Student: An aspartate sits right beside an arginine in a helix of our target, caspase recruitment domain-containing protein 17 isoform X1 from colubrid snakes. The binder is a nanobody, and both chains are numbered sequentially.

Target, possibly one domain of the protein: MADKKLGEVRTEFIKRVNKTIIKQLLDELLCVGIMSDEEVEEVNVTDKTQDQARILIDNVRKKGPEASRRFIVFLLDRNAFLAEQLDLQAFTAVMLNLLGSACQKFRKSLT

Starting nanobody: QVQLVESGGGLVQPGRSLRLSCAASGYDLSLRDVAWYRQAPGKQRELVASISPDGETQYADSVKGRFTISRDNGKNTVYLQMNSLKPEDTAVYYCNVAVLPYWGQGTQVTVSS

Co-folded model of the target and the binder:
Amino acid sequence: MADKKLGEVRTEFIKRVNKTIIKQLLDELLCVGIMSDEEVEEVNVTDKTQDQARILIDNVRKKGPEASRRFIVFLLDRNAFLAEQLDLQAFTAVMLNLLGSACQKFRKSLT
Amino acid sequence: QVQLVESGGGLVQPGRSLRLSCAASGYDLSLRDVAWYRQAPGKQRELVASISPDGETQYADSVKGRFTISRDNGKNTVYLQMNSLKPEDTAVYYCNVAVLPYWGQGTQVTVSS
């Protein structure tokens, strides 16, 4: 299950993540409705990157397998090295619908 | 319907360069993290380089400073420029988009004197 997997990789995610990845995750999770503005602000007001990562991954895990799956697919889509280091490749099922529903205004700026 | 085609491999001497191409049809590479992997005989596949939709690149330590990944969205193609090639770089090279379980045939790179 995706939420169980996030629990397994929690420590390694916190260790390896950078502020760019956190910012991108927050934008995506807000846009797709998994995190609220208040939850995103709680992460943003936290100073240290590792504490931001703790708040972020724990928030998503607590919301269950569907939220956790979107988190994992976003990492797979946006950072192959981090996804490989966290051993997330088992979640690479053909899920184009899930990626196709990503927030469009942020995706346009990526090219 | 979706095709990823790797090309540009060959037999070269140590110290030479090659440029690999990953061309896609039926799928838009500009919206995805695209990665190059390699697999040498008797070894596990390893991640070599990636480029994000934002244009951020990452490299395995073994190739940093020698390999460059780039993207041409107008041609729906991702490249791997491989400079200062070593015998240890000998492998079949594959490009991949992680959320699609599609692997092409790869392109063979052989570095030997």
């Amino acid at each position: 299950m995706a939420d169980k997997k996030l629990g397994e990789v929690r420590t390694e995610f916190i260790k390896r993540v950078n502020k760019t990845i956190i910012k991108q995750l927050l934008d995506e999770l807000l846009c797709v409705g998994i995190m609220s503005d208040e939850e995103v602000e709680e992460v943003n007001v936290t100073d240290k990157t590792q504490d931001q990562a703790r708040i972020l991954i724990d928030n998503v895990r607590k919301k269950g397998p569907e939220a956790s799956r979107r988190f994992i697919v976003f990492l797979l889509d946006r950072n192959a090295f981090l996804a490989e280091q966290l051993d997330l490749q088992a979640f690479t099922a053909v899920m184009l619908n899930l990626l196709g529903s990503a927030c469009q205004k942020f995706r346009k700026s990526l090219t | 319907q979706v095709q990823l085609v790797e090309s540009g491999g060959g037999l070269v001497q140590p110290g030479r360069s090659l440029r690999l191409s990953c061309a896609a049809s039926g799928y838009d590479l500009s919206l995805r993290d695209v990665a190059w992997y390699r697999q040498a005989p008797g070894k596990q596949r390893e991640l070599v380089a990636s480029i994000s939709p934002d244009g951020e690149t990452q490299y395995a330590d073994s190739v940093k400073g020698r390999f460059t990944i780039s993207r041409d969205n107008g041609k729906n193609t991702v490249y791997l420029q491989m400079n200062s090639l070593k015998p240890e770089d000998t492998a079949v090279y594959y490009c991949n988009v992680a959320v699609l379980p599609y692997w092409g045939q790869g392109t063979q790179v052989t570095v030997s004197s």

Tutor: Every structure and binding effect we discuss is computed, and none is measured. Each mutation is made in the working design, the best nanobody so far. The starting one has no reliable predicted placement on the target.

Student: What does A98T in CDR3 do?

Tutor: The modelled interaction gets weaker. Threonine adds a branch and a hydroxyl, but neither version docks convincingly, so contacts cannot tell us why.

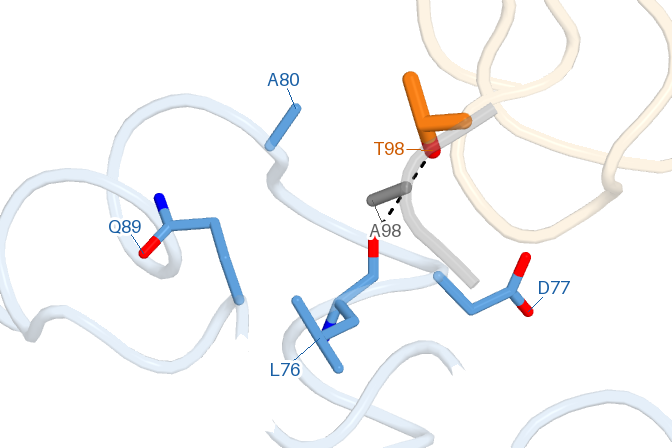
A98T near the target's Leu76, Asp77 and Ala80, with the old side chain gray, the new one orange and target residues blue. In every panel, a dashed line is a polar contact in that particular model; the text follows the consensus of the predictions, so the two can differ.

Student: And A35G in CDR1?

Tutor: It also weakens the modelled interaction. Glycine loses a methyl group and frees the backbone, though there is still no trustworthy pose to interpret.

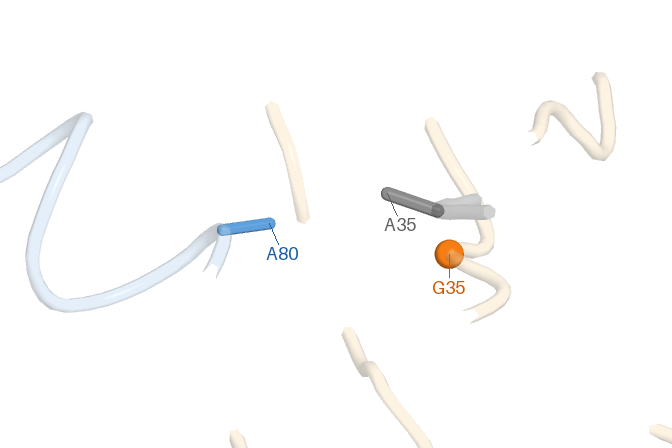
A35G with the target's Ala80.

Student: What about D54A in CDR2?

Tutor: The modelled interaction weakens again. A negative charge disappears, but I cannot assign it a partner while the placement is uncertain.

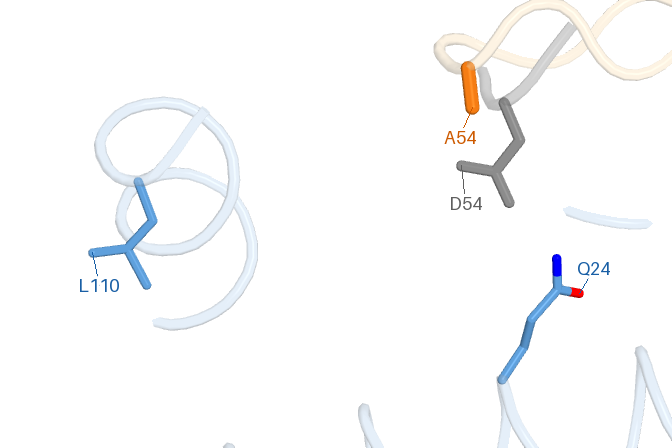
D54A with the target's Gln24 and Leu110.

Student: And P53S next door?

Tutor: That gives a weaker modelled interaction too. Trading the rigid ring for a small polar side chain leaves the docking unresolved.

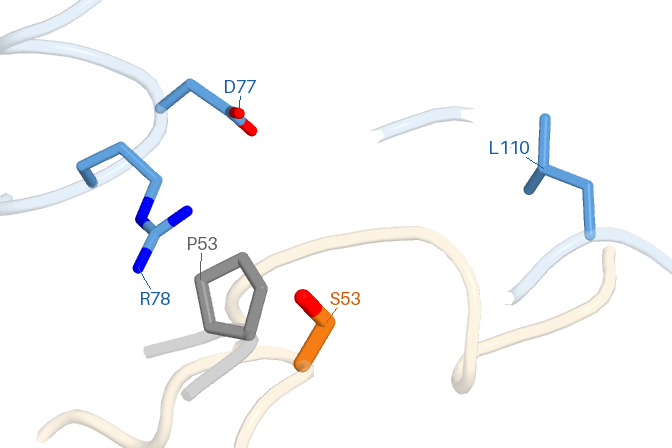
P53S with the target's Asp77, Arg78 and Leu110.

Student: How does E56V, also in CDR2, fare?

Tutor: The modelled interaction is about unchanged. Neither the acid nor the hydrophobic valine yields a dependable pose, and we keep the starting sequence.

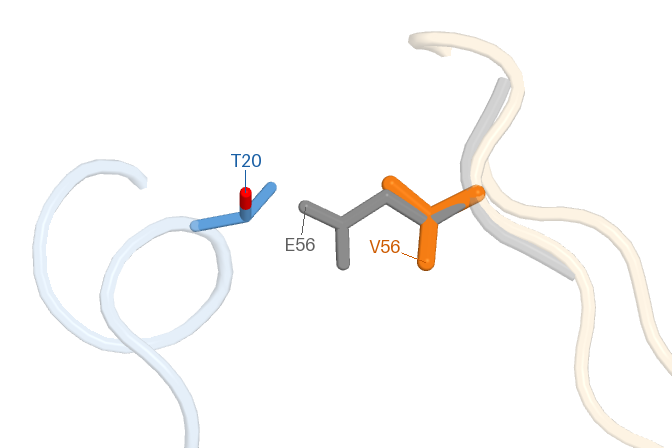
E56V with the target's Thr20, the old binder laid onto the new pose.

Student: What happens with P53R?

Tutor: The modelled interaction gets far stronger, and a credible pose appears. The nanobody's Arg53 forms a salt bridge with the target's Asp77 and a hydrogen bond to its backbone. It also lies against the target's Arg78, despite their like charges. Its reach and positive charge, both absent from proline and serine, probably anchor the loop. This becomes the working design.

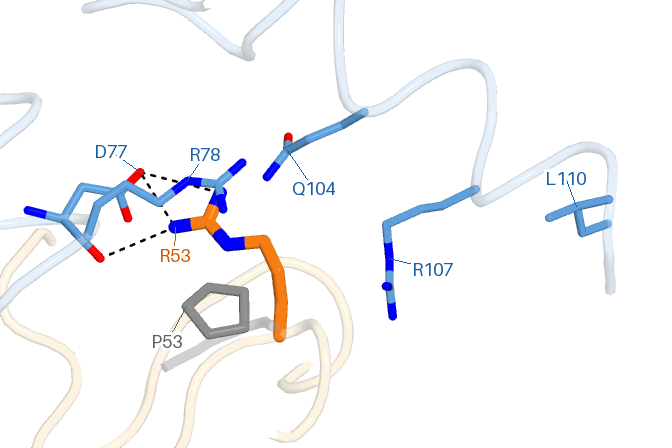
P53R with the target's Asp77, Arg78 and Gln104.

Student: What does R53H do to that?

Tutor: It makes the modelled interaction much weaker, and the pose becomes unreliable. Histidine is shorter and mostly neutral, so it probably cannot reproduce arginine's bonds to the target's Asp77.

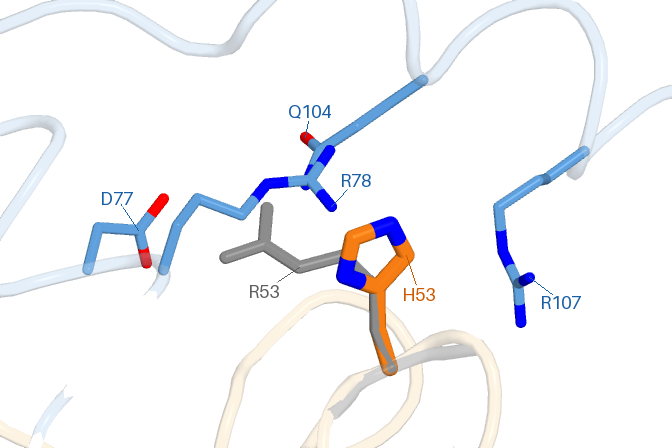
R53H with the target's Asp77 and Arg78, the variant laid onto the earlier design's pose.

Student: And R53Y?

Tutor: Again the modelled interaction is far weaker, with no convincing placement. Tyrosine offers length and a hydrogen-bond donor but no charge, which suggests that those alone are insufficient. Arg53 stays.

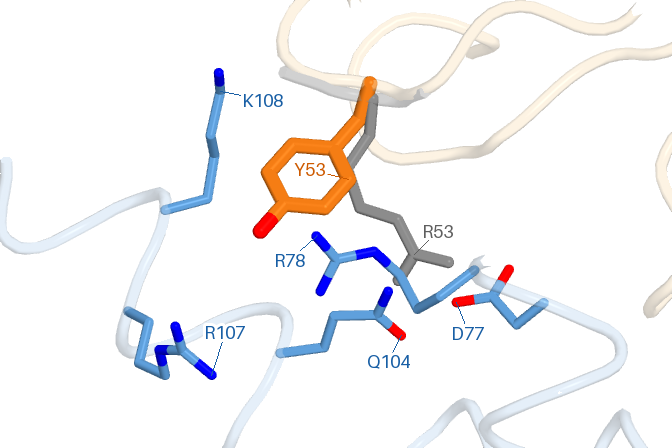
R53Y with the target's Asp77, Arg78 and Arg107.

Student: What about R32N in CDR1?

Tutor: The modelled interaction holds about level. The nanobody's Arg32 has its own salt bridge with the target's Asp77, whereas Asn32 hydrogen-bonds to the target's Ser109 in a shifted pose. The nanobody's Gly26 and Tyr27 pick up contacts with the target's tail, from Ser109 to Thr111, while Arg53 loses its backbone hydrogen bond. Gains and losses seem to cancel, and we keep Arg32.

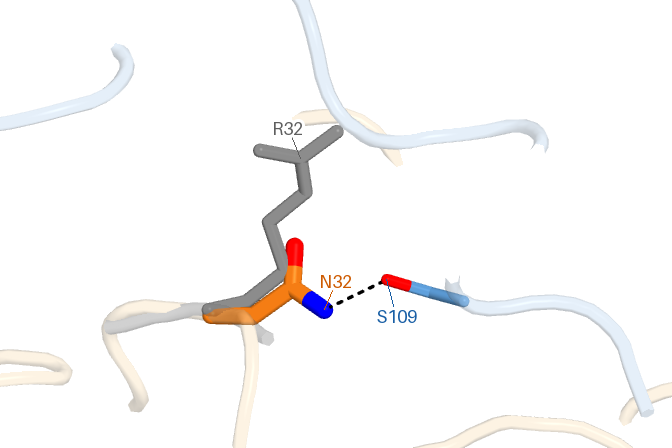
R32N with the target's Ser109, the old binder laid onto the new pose.

Student: How does A98I turn out?

Tutor: The modelled interaction gets weaker. Ala98 only grazes the target's Leu76, Thr92 and Met95. Isoleucine rests on the target's Ala80, and the nanobody's Val99 gains contact with Leu76. That added packing does not explain the decline.

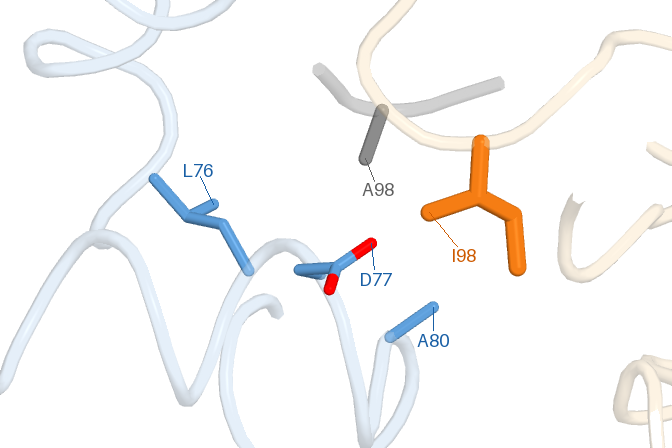
A98I with the target's Leu76, Asp77 and Ala80.

Student: And its neighbour, with V99F?

Tutor: The result is a weaker modelled interaction. Valine sits against the target's Asp77 and Met95, while phenylalanine meets Leu76, Ala80, Ala83 and Gln89 in a shifted pose. CDR1 gains contacts, but the nanobody's framework Leu47 leaves the target's Ala80. The ring may be too large for the original arrangement.

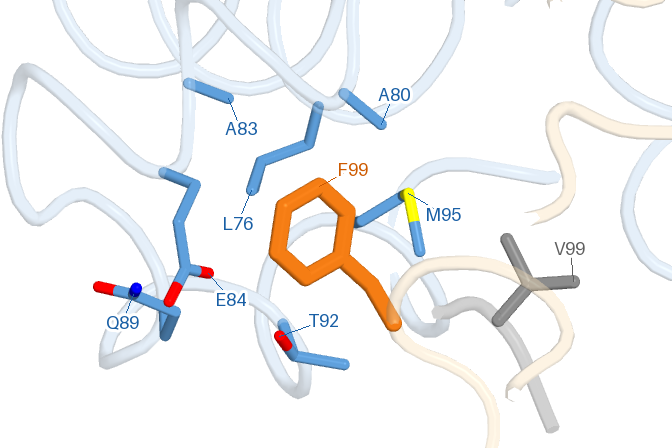
V99F with the target's Leu76, Ala80, Ala83 and Gln89, the old binder laid onto the new pose.

Student: What follows from R32G?

Tutor: The modelled interaction weakens sharply, and no dependable pose remains. Like asparagine, glycine gives up the salt bridge to the target's Asp77, but it has no side chain to bond elsewhere. It may also loosen the loop.

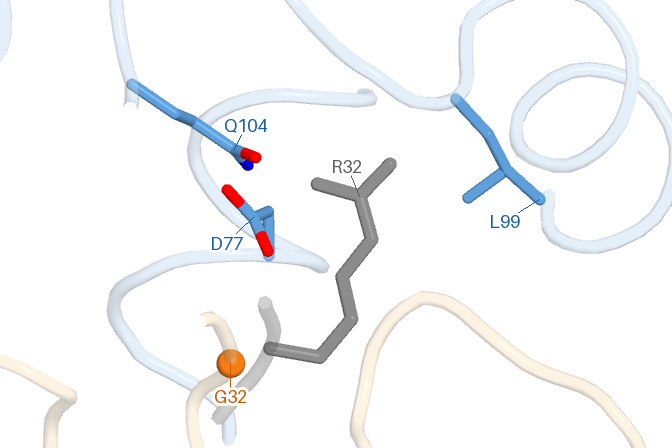
R32G with the target's Asp77, Leu99 and Gln104.

Student: What does D33L in CDR1 change?

Tutor: It strengthens the modelled interaction. Asp33 only brushes the target's Asp77, Arg78 and Asn79. Leucine nestles against all three and Ala80, and its backbone hydrogen-bonds to Asp77. Better packing and the removal of an acid near another acid plausibly outweigh the losses: Arg53 gives up its backbone hydrogen bond and its packing on Arg78, and Val99 leaves Met95. The working design now carries P53R/D33L.

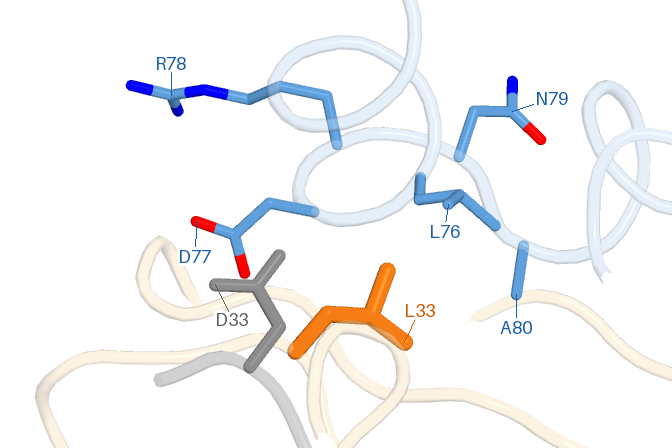
D33L with the target's Asp77, Arg78, Asn79 and Ala80.

Student: And L31I in the same loop?

Tutor: There is no real change in the modelled interaction. Either isomer makes only glancing contact with the target's Asp77, so moving the branch seems to matter little. Leu31 stays.

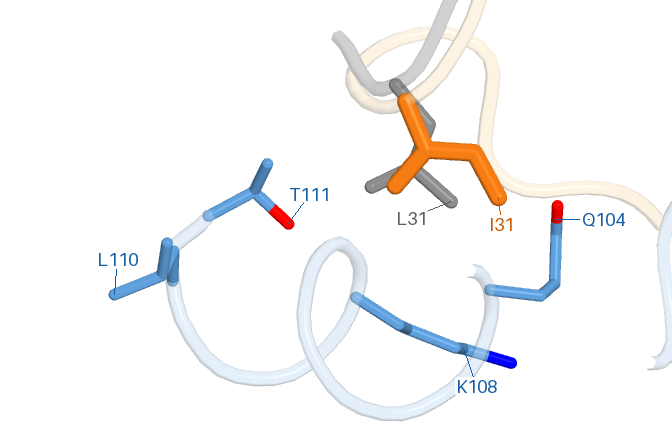
L31I with the target's Gln104, Lys108 and Leu110.

Student: What about L33Y?

Tutor: The modelled interaction becomes much weaker, and the placement turns uncertain. Leucine's snug fit along the target's Asp77 to Ala80 may leave no room for a long, rigid aromatic side chain.

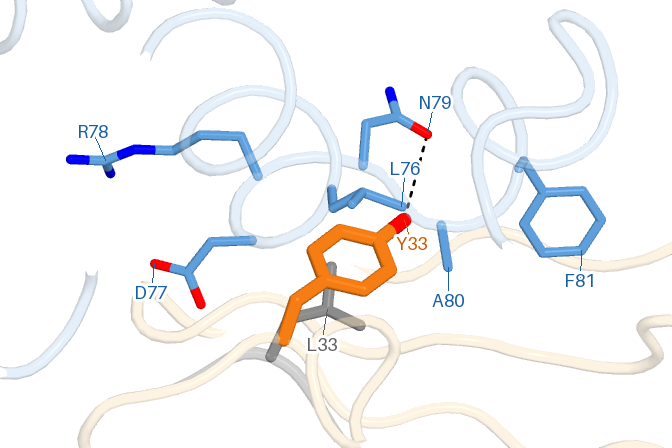
L33Y with the target's Leu76 through Phe81.

Student: How does A98P fare?

Tutor: The modelled interaction gets stronger. Where alanine just skims the target's Leu76 and Thr92, proline presses against Leu76, and the nanobody's Leu100 gains contact with the target's Leu96. The compact ring may hold CDR3 in a useful shape that the branched threonine and isoleucine do not favor. The working design becomes P53R/D33L/A98P.

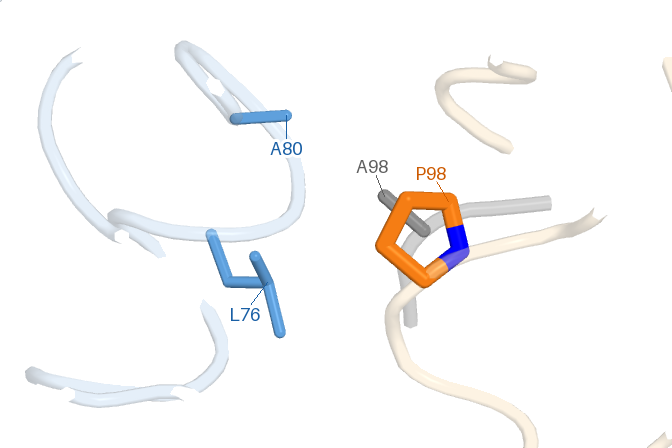
A98P with the target's Leu76 and Ala80.

Student: What happens with V99A?

Tutor: It weakens the modelled interaction. The nanobody's Val99 now fits against the target's Val73, Leu76, Asp77 and Leu99, while alanine only grazes Val73, Leu76 and Thr92. Elsewhere, the nanobody's Tyr37 gains a hydrogen bond to Gln89, and its Ala60 meets Phe81 as Ser50 leaves it. Alanine probably underfills a space that phenylalanine overfills.

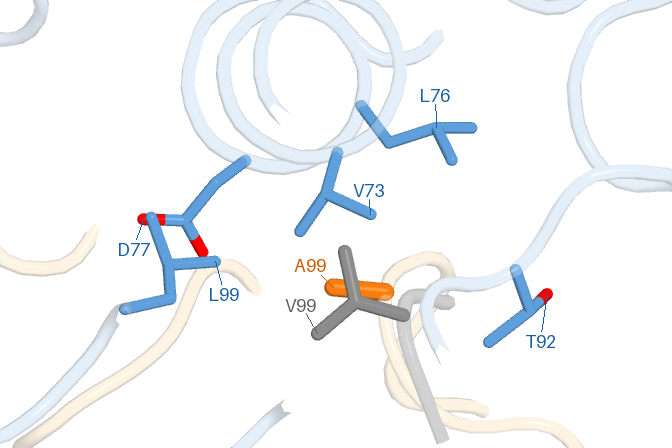
V99A with the target's Val73, Leu76, Asp77 and Leu99.

Student: And L31I, now with Pro98 present?

Tutor: The modelled interaction again stays about the same. Both side chains remain at the fringe of the target's Asp77, and the mutation is not carried forward.

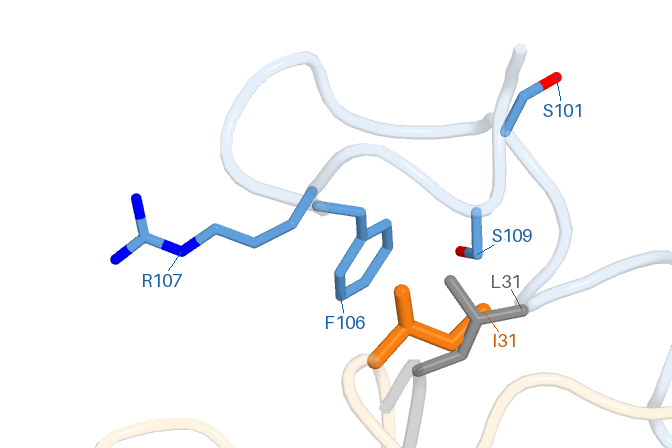
L31I with the target's Ser101, Phe106 and Arg107.

Student: What does R32Y do?

Tutor: The modelled interaction gets weaker. Arg32 pairs with the target's Asp77, lies against its Leu99 and hydrogen-bonds to that leucine's backbone. Tyrosine makes only faint contact with Asp77, Phe106 and Arg107. Unlike asparagine earlier, it finds no replacement hydrogen bond, which may account for the loss.

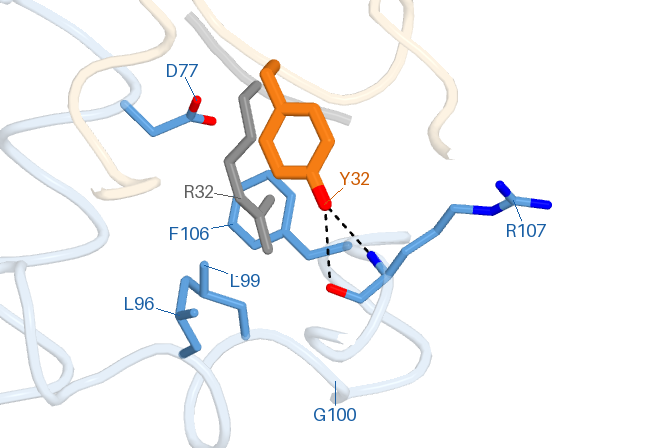
R32Y with the target's Asp77, Leu99, Phe106 and Arg107.

Student: Which design is best overall?

Tutor: The one with P53R/D33L/A98P. Its modelled interaction is far stronger than the starting design's, although the predicted interface is only moderately certain.

Final nanobody: QVQLVESGGGLVQPGRSLRLSCAASGYDLSLRLVAWYRQAPGKQRELVASISRDGETQYADSVKGRFTISRDNGKNTVYLQMNSLKPEDTAVYYCNVPVLPYWGQGTQVTVSS

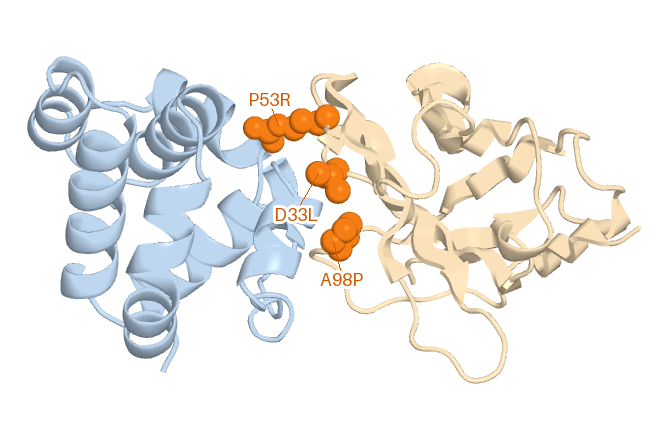
The whole final complex, with the target pale blue, the binder pale orange and side chains that differ from the start as orange spheres.

Student: So what does this target want from a binder?

Tutor: The predictions favor a mix of charge pairing and closely sized hydrophobic groups around the target's Asp77. In the final model, the nanobody's Arg32 makes the salt bridge to it, and Leu33 adds a backbone hydrogen bond and packing. Arg53 remains the favored choice at its position, but it now pairs with the target's Glu28, while the nanobody's Asp54 pairs with Arg78.

In CDR3, they favor proline at 98 against the target's Leu76 and a medium-sized valine at 99 against Val73, Leu76 and Leu99. The nanobody's Tyr27 and Leu100 cover the target's Leu96, and its Leu47, Ser50 and Gln58 meet Phe81, though no mutation tests those five positions.

The predictions disfavor aromatic rings at binder positions 32, 33, 53 and 99, glycine at 32, alanine at 99, and threonine or isoleucine at 98. Extra contacts alone do not guarantee a stronger modelled interaction, and size and charge appear to need matching to each spot.